The target is SleB, a cell wall hydrolase involved in spore germination, from an uncultured Caudovirales phage.

Target sequence: MTNRQLAILASTLLGGLVVHSEIRMGRLEDQIMELKKEIFKLEHKMDDIVQTNETVKYSKKDLECLVKNIYYEAGIEDQRGKFAVGHITLNRLKTGYWGKTICDVVYAKAQFSWTLKKKLPKPDPTVWAQSEQIALDILNGHRVHGLKKSLFYHATYIKDPKWVDRTHEVGQIGRHVFYNRAKGSNLYI

Starting minibinder sequence: MDKEEAKAVYDAWVEATGNVSVASLMEYLKKNDPELYEGFLEFEQRVADEENGPAARKAMGLDQ

Folding the sequences together gives this model.
């Protein structure tokens, strides 16, 4: 075999190894993507509202603030979206960071934009009644599966805020993406 | 867009529709007024980064 024949053979073998490695990497990337899709589907199927023993003693004012927050923050969301807002409100209450009452959490500065308006539109009676029932269910221990550690969300149209760490992403509910707190965070619940 | 402009846009939306959803406002603006949409989106992005930022970064372990 001449030196030229050896060089051609070596180049051919190296080209084949590079192509094989690239194909194998692409297959792994495809497999990872498909597994992520399957995990998301399984998590989505487990989005049921669950009963817990986490009942909350409440005043008439506590109920009013929670109902208002669910209605005005999530009025266009389906039932699960409304439960999610109620669940986040109570999770924030547990931290003590936003205050000691449900009303403190709801009216905490710049947390829920509807609270800035002095005059609110008259509620739709049907959606209000739904929001009131969901608030009562939340206070009586109903929770959204998967949101036990969740404190923050952003709208789906927002690019990842500077605080987002996708490893803590729970998933999308309605028009929002929800995130758990990190282990070891100072905001315990 | 600044906070006062965003509030004016939001208040006008709520007054016209009775709908307090920012998401519904954003869907409307994207379809009907793309320039105002981009301005409002810039404000909403800044709010998402800044107003919840300290608490959210603490919760995510990013400030530690």
């Amino acid at each position: 075999m001449t030196n030229r024949q050896l060089a051609i053979l070596a180049s051919t073998l190296l080209g084949g190894l590079v192509v094989h490695s690239e194909i194998r990497m692409g297959r792994l990337e495809d497999q990872i993507m498909e597994l992520k899709k399957e995990i998301f589907k399984l998590e989505h199927k487990m989005d049921d509202i669950v009963q817990t023993n986490e009942t909350v003693k409440y005043s008439k004012k506590d109920l009013e603030c929670l109902v208002k927050n669910i209605y005005y923050e999530a009025g266009i969301e389906d039932q699960r979206g409304k439960f999610a807002v109620g669940h986040i409100t109570l999770n924030r209450l547990k931290t003590g960071y936003w205050g000691k009452t449900i009303c403190d959490v709801v009216y905490a500065k710049a947390q829920f934009s509807w609270t800035l308006k002095k005059k609110l539109p008259k509620p739709d009676p049907t959606v209000w009644a739904q929001s009131e029932q969901i608030a009562l269910d939340i206070l009586n221990g109903h929770r959204v599966h998967g949101l036990k550690k969740s404190l923050f969300y952003h709208a789906t149209y927002i690019k990842d805020p500077k605080w987002v760490d996708r490893t803590h992403e729970v998933g999308q509910i309605g028009r929002h993406v929800f995130y758990n707190r990190a282990k070891g965070s100072n905001l315990y619940i | 867009m600044d906070k006062e402009e965003a509030k004016a846009v939001y208040d006008a939306w709520v007054e016209a529709t009775g709908n307090v959803s920012v998401a519904s406002l954003m869907e409307y603006l994207k379809k009907n007024d793309p320039e105002l949409y981009e301005g409002f989106l810039e404000f909403e992005q800044r709010v998402a980064d800044e107003e919840n930022g300290p608490a959210a970064r603490k919760a995510m372990g990013l400030d530690q």

All structures and outcomes here are computed predictions, and none has been confirmed by experiment.

## Mutant 1

Bearing S to R at position 21 and Q to E at position 45, the binder is predicted to bind less strongly. Originally, S21 rests against target I76, and Q45 hydrogen-bonds to the backbone of target K159. The mutant cannot be placed reliably; arginine may crowd the site, or glutamate may lack a needed hydrogen-bond donor.

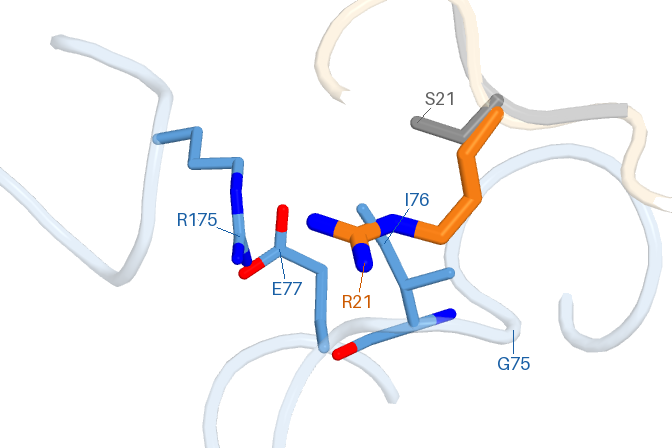
S to R at position 21, overlaid on the earlier pose near target I76, with the old side chain gray, the new orange and target residues blue. Throughout, dashed lines are the polar contacts of just the one model drawn; only those that persist from model to model count as bonds in the text.

## Mutant 2

Changing D to N at position 11, G to H at position 18 and Q to E at position 64 makes predicted binding essentially no different. The binder loses D11's salt bridge to target K117, while H18 gains packing against target P121, perhaps in compensation. Position 64 stays unengaged, and the starting design is retained.

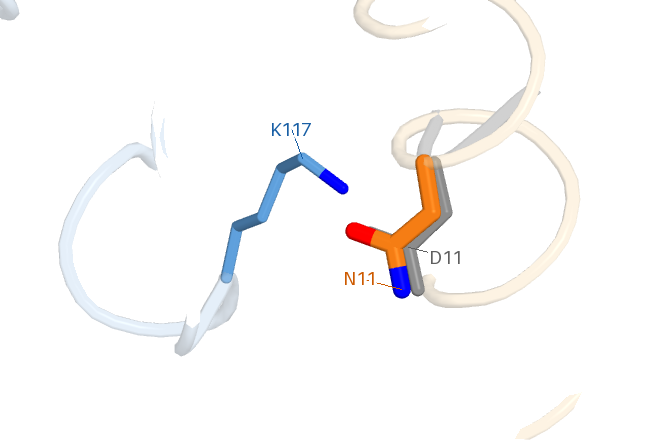
D to N at position 11, beside target K117.

## Mutant 3

Combining V to D at position 14, V to F at position 20 and A to W at position 59 is likely a large setback. Both valines lie against target P121, and A59 fits against target F152 and R181. No dependable complex emerges, possibly because these close contacts cannot accept the added charge or bulk.

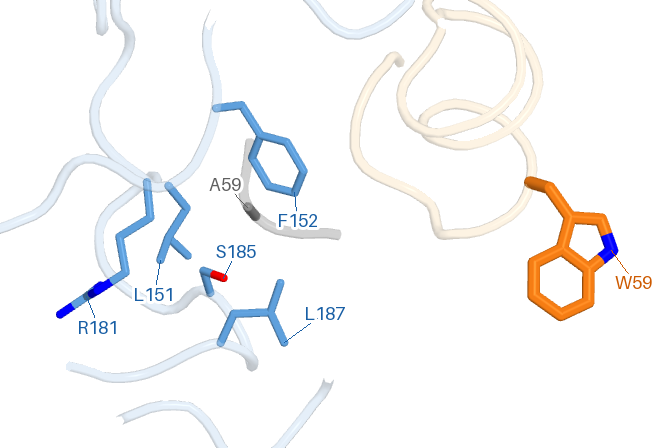
A to W at position 59, overlaid on the earlier pose near target F152 and R181.

## Mutant 4

The prediction for L to S at position 41 with Q to F at position 64 is sharply affinity-reducing. Binder L41 lies against target Y157, whereas Q64 has no lasting partner. Lost nonpolar contact with the tyrosine ring is a plausible cause, although the mutant's placement is uncertain.

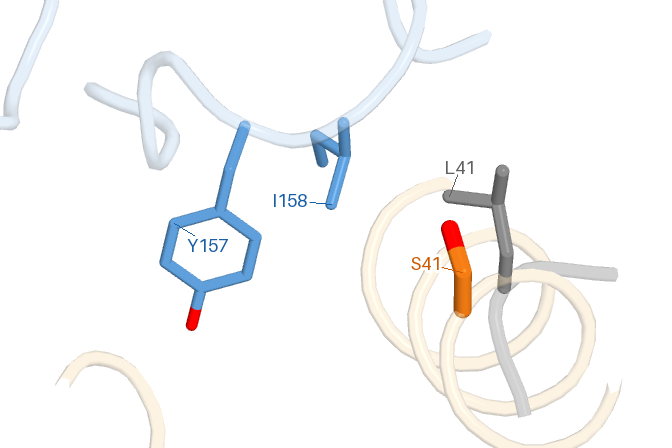
L to S at position 41, near target Y157 and I158.

## Mutant 5

With L to W at position 41, A to E at position 48 and M to A at position 60, predicted affinity goes down steeply. Alanine cannot match M60's reach across target W163, H168 and Y179, and tryptophan may crowd target Y157. Binder A48 originally meets target P161 and W163. Without a trustworthy structure, the three effects remain entangled.

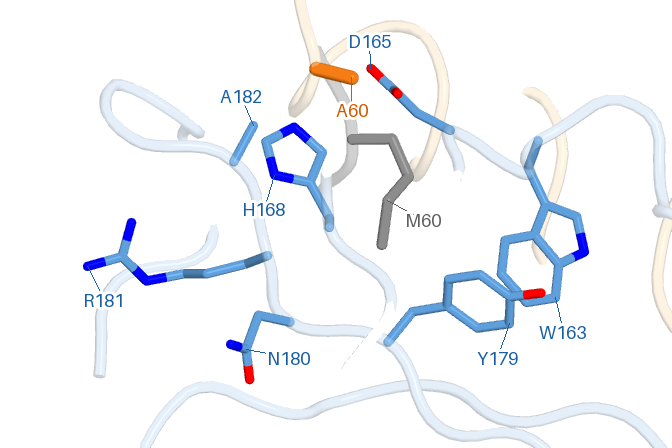
M to A at position 60, overlaid on the earlier pose near target W163, H168 and Y179.

## Mutant 6

On changing Q to N at position 45 and D to E at position 49, modelled binding goes down. The original residues hydrogen-bond to the target backbone at K159 and K162, respectively. Both mutations preserve chemistry but alter length, suggesting that reach matters, though no reliable structure confirms this.

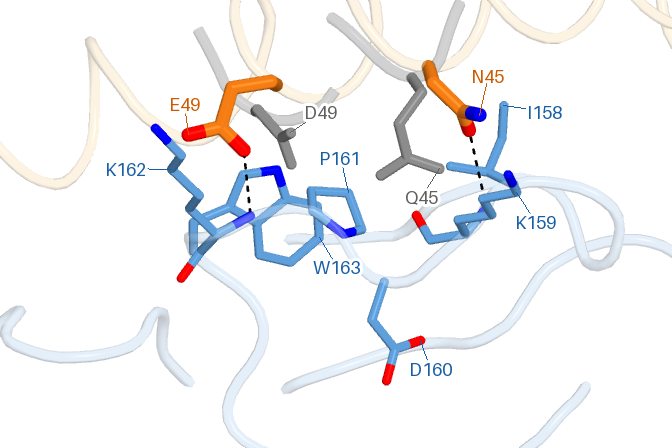
Q to N at position 45 and D to E at position 49, near target K159 and K162.

## Mutant 7

Bearing K to E at position 58 and A to Y at position 59, the binder is expected to bind less strongly. Its K58 lies along target N186 and L187, while A59 shares a backbone hydrogen bond with target A182. So close an approach may leave little room for tyrosine, but the mutant's arrangement is unresolved and charge reversal could contribute.

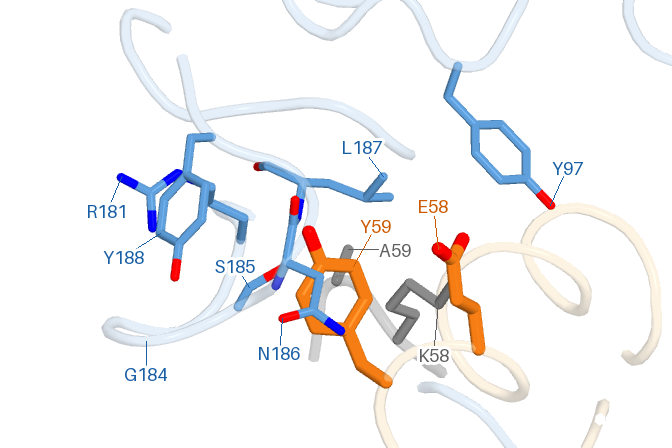
K to E at position 58 and A to Y at position 59, overlaid on the earlier pose near target R181, N186 and L187.

## Mutant 8

Changing D to E at position 11 and N to Q at position 52 leaves computed binding about the same. Binder E11 touches target K117 without the former salt bridge, and Q52 only grazes target Q111, losing a hydrogen bond. New contact between binder L41 and target I158 may compensate. The starting design remains the best design so far.

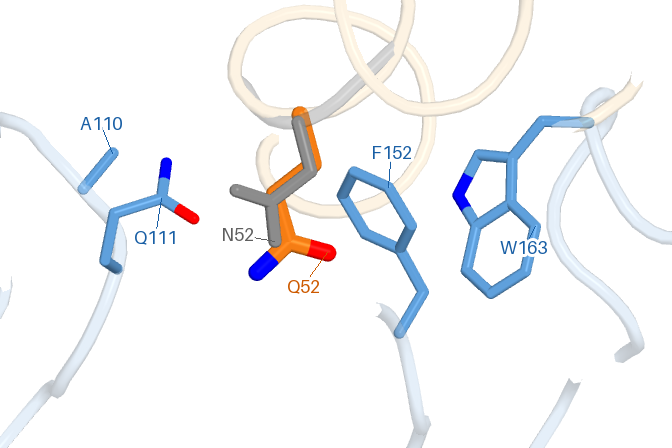
N to Q at position 52, near target A110, Q111 and W163.

## Mutant 9

Pairing V to N at position 20 with A to E at position 48 is a predicted improvement. Binder N20 keeps valine's packing and adds a hydrogen bond to the backbone of target Y72. Binder E48 extends across target I158, P161 and W163, hydrogen-bonding to the tryptophan. These gains apparently outweigh losses elsewhere, including the salt bridge to target K117. Both mutations carry forward.

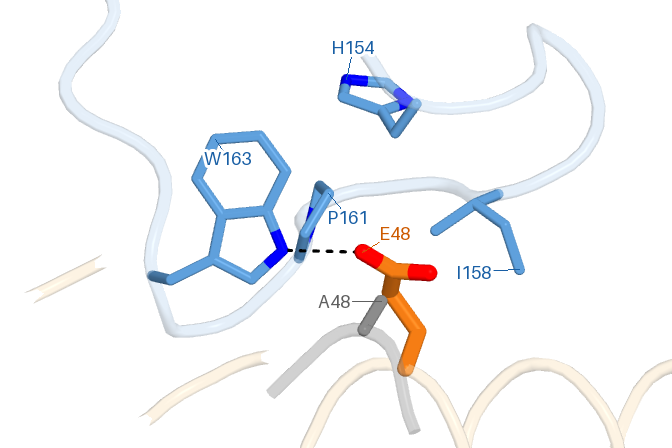
A to E at position 48, near target I158, P161 and W163.

## Mutant 10

The prediction for L to M at position 41 with E to K at position 44 is strongly affinity-reducing. Both original residues touch target Y157, with E44 hydrogen-bonding to it. Lysine cannot accept a hydrogen bond, which may explain the loss, though no convincing complex is available to check.

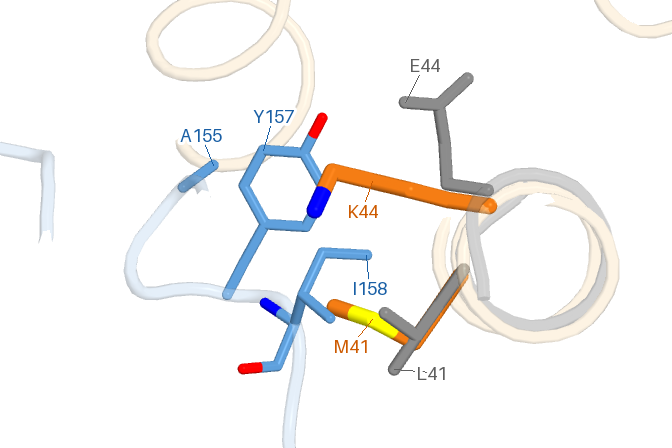
L to M at position 41 and E to K at position 44, overlaid on the earlier pose near target Y157.

## Mutant 11

With T to S at position 17, L to V at position 36 and E to T at position 51, predicted affinity goes up. None of these positions steadily touches the target beforehand. The binder now shifts, and its T51 backbone hydrogen-bonds to target Q111. A backbone bond does not specifically require threonine, so the benefit may be indirect. All three mutations are kept.

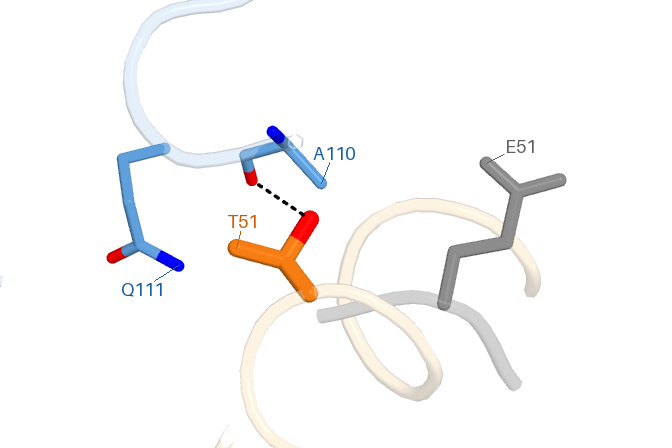
E to T at position 51, beside target A110 and Q111.

## Mutant 12

On changing D to E at position 49 and N to Q at position 52, modelled binding goes up. As the binder shifts again, E49 retains contact with target K162 but loses the hydrogen bond. Binder Q52 trades packing against target F152 and W163 for hydrogen bonds to the backbone of target A110 and Q111. Both mutations appeared earlier in pairs that brought no gain, suggesting that context matters. Both are kept.

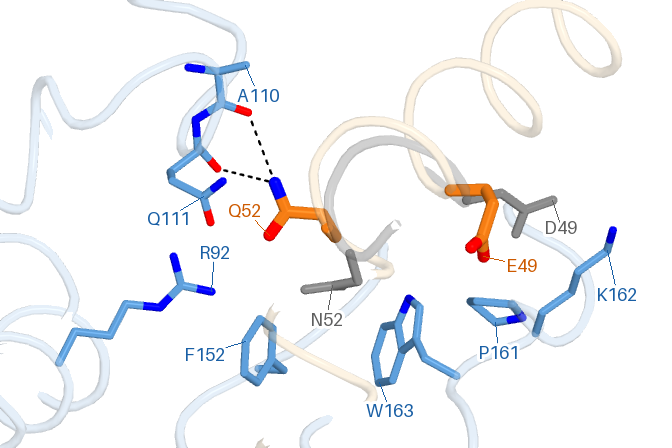
D to E at position 49 and N to Q at position 52, near target A110, Q111 and K162.

## Mutant 13

Bearing Y to V at position 10 and E to Q at position 48, the binder is predicted to bind far less strongly. Its Y10 touches target K117 and hydrogen-bonds to the backbone of target K119, probably beyond valine's reach. Glutamine may also accept target W163's hydrogen bond less well than glutamate. The mutant's geometry remains uncertain.

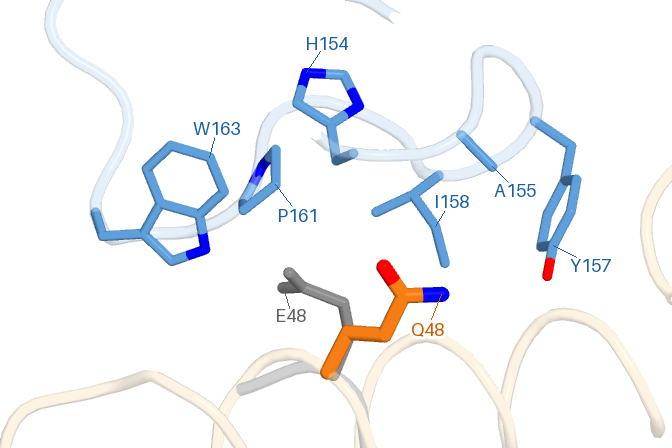
E to Q at position 48, overlaid on the earlier pose near target I158 and W163.

## Mutant 14

Changing V to F at position 14, A to L at position 23 and L to V at position 62 makes predicted binding much weaker. Binder F14 and L23 add contacts with target L120 and I76, respectively, but V62 scarcely reaches target W163. Binder Y10 loses its hydrogen bond and N20 its packing against target Y72, so added bulk may displace useful neighbours.

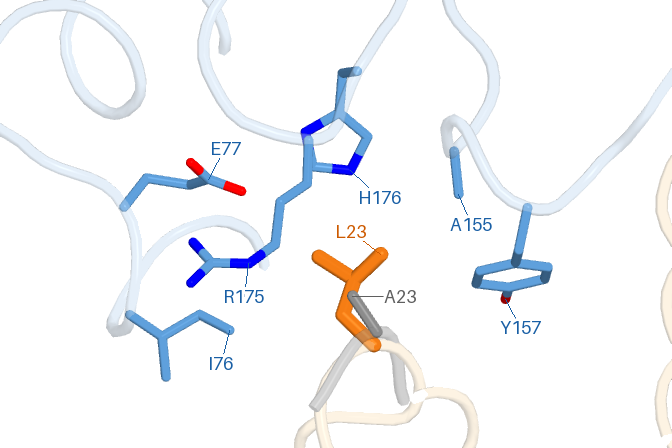
A to L at position 23, near target I76, Y157 and R175.

## Mutant 15

Combining D to E at position 11, N to Q at position 20 and K to M at position 58 is likely a setback. Binder Q20 preserves asparagine's contacts, and M58 exchanges target L187 for Y97. Target K119 loses its contacts with binder positions 11 and 14 and its hydrogen bond with binder Y10, which may account for the decline.

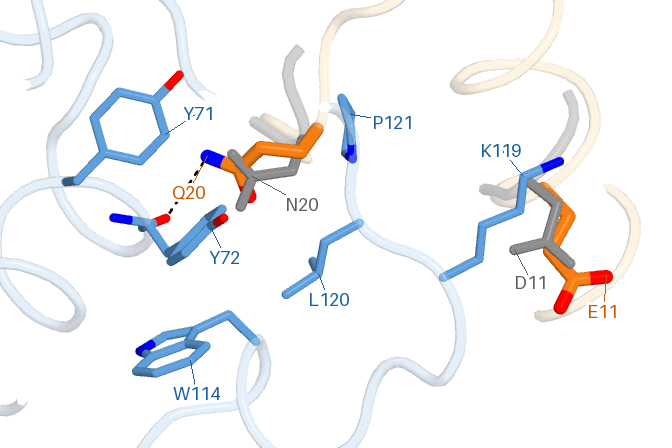
D to E at position 11 and N to Q at position 20, near target Y72, K119 and P121.

## Mutant 16

The prediction for S to L at position 24 with M to F at position 60 is affinity-enhancing. Leucine gives target I76 a nonpolar partner where serine hardly reached. The binder repositions, and position 60 leaves the patch around target W163 for target K109 and A110. Hydrogen bonds to target Q111 disappear, while binder R57 and D63 form new ones with target K183 and S185. Both mutations are kept, though neither can be credited alone.

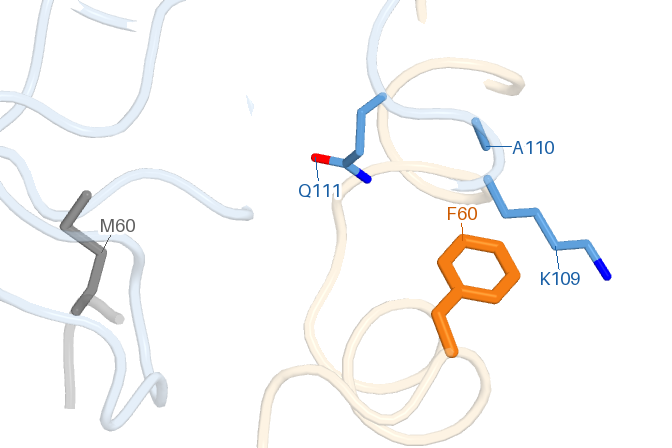
M to F at position 60 near target K109 and A110, with the old binder overlaid on the new pose.

## What the predictions favor

Mutant 16 is the best design overall, with far better predicted binding than the start.

Final sequence: MDKEEAKAVYDAWVEASGNNSVALLMEYLKKNDPEVYEGFLEFEQRVEEETQGPAARKAFGLDQ

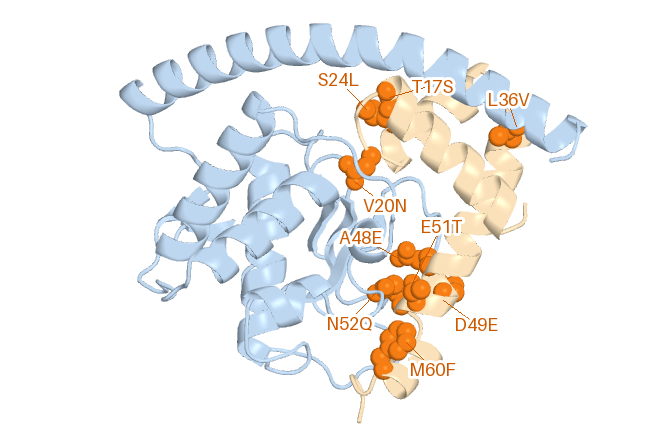
The final complex, with the target pale blue, the binder pale orange and side chains that differ from the start as orange spheres.

The predictions favor surrounding target Y157 with nonpolar binder residues, including V22, M26 and L41, plus a hydrogen-bond acceptor at position 44. They also favor polar side chains of suitable reach: binder E48 for target W163, and binder Y10, N20, Q45 and Q52 for the target backbone at K119, Y72, K159 and A110. Hydrophobic residues suit binder positions 24 and 60, and in the final model binder V9, A12, W13 and A16 line the target's N-terminal helix.

Because every mutant combines mutations, the cautions are tentative. The predictions argue against replacing binder L41, reversing the charge at position 44, shortening Y10, or adding bulk at positions 14, 21, 23 and 59.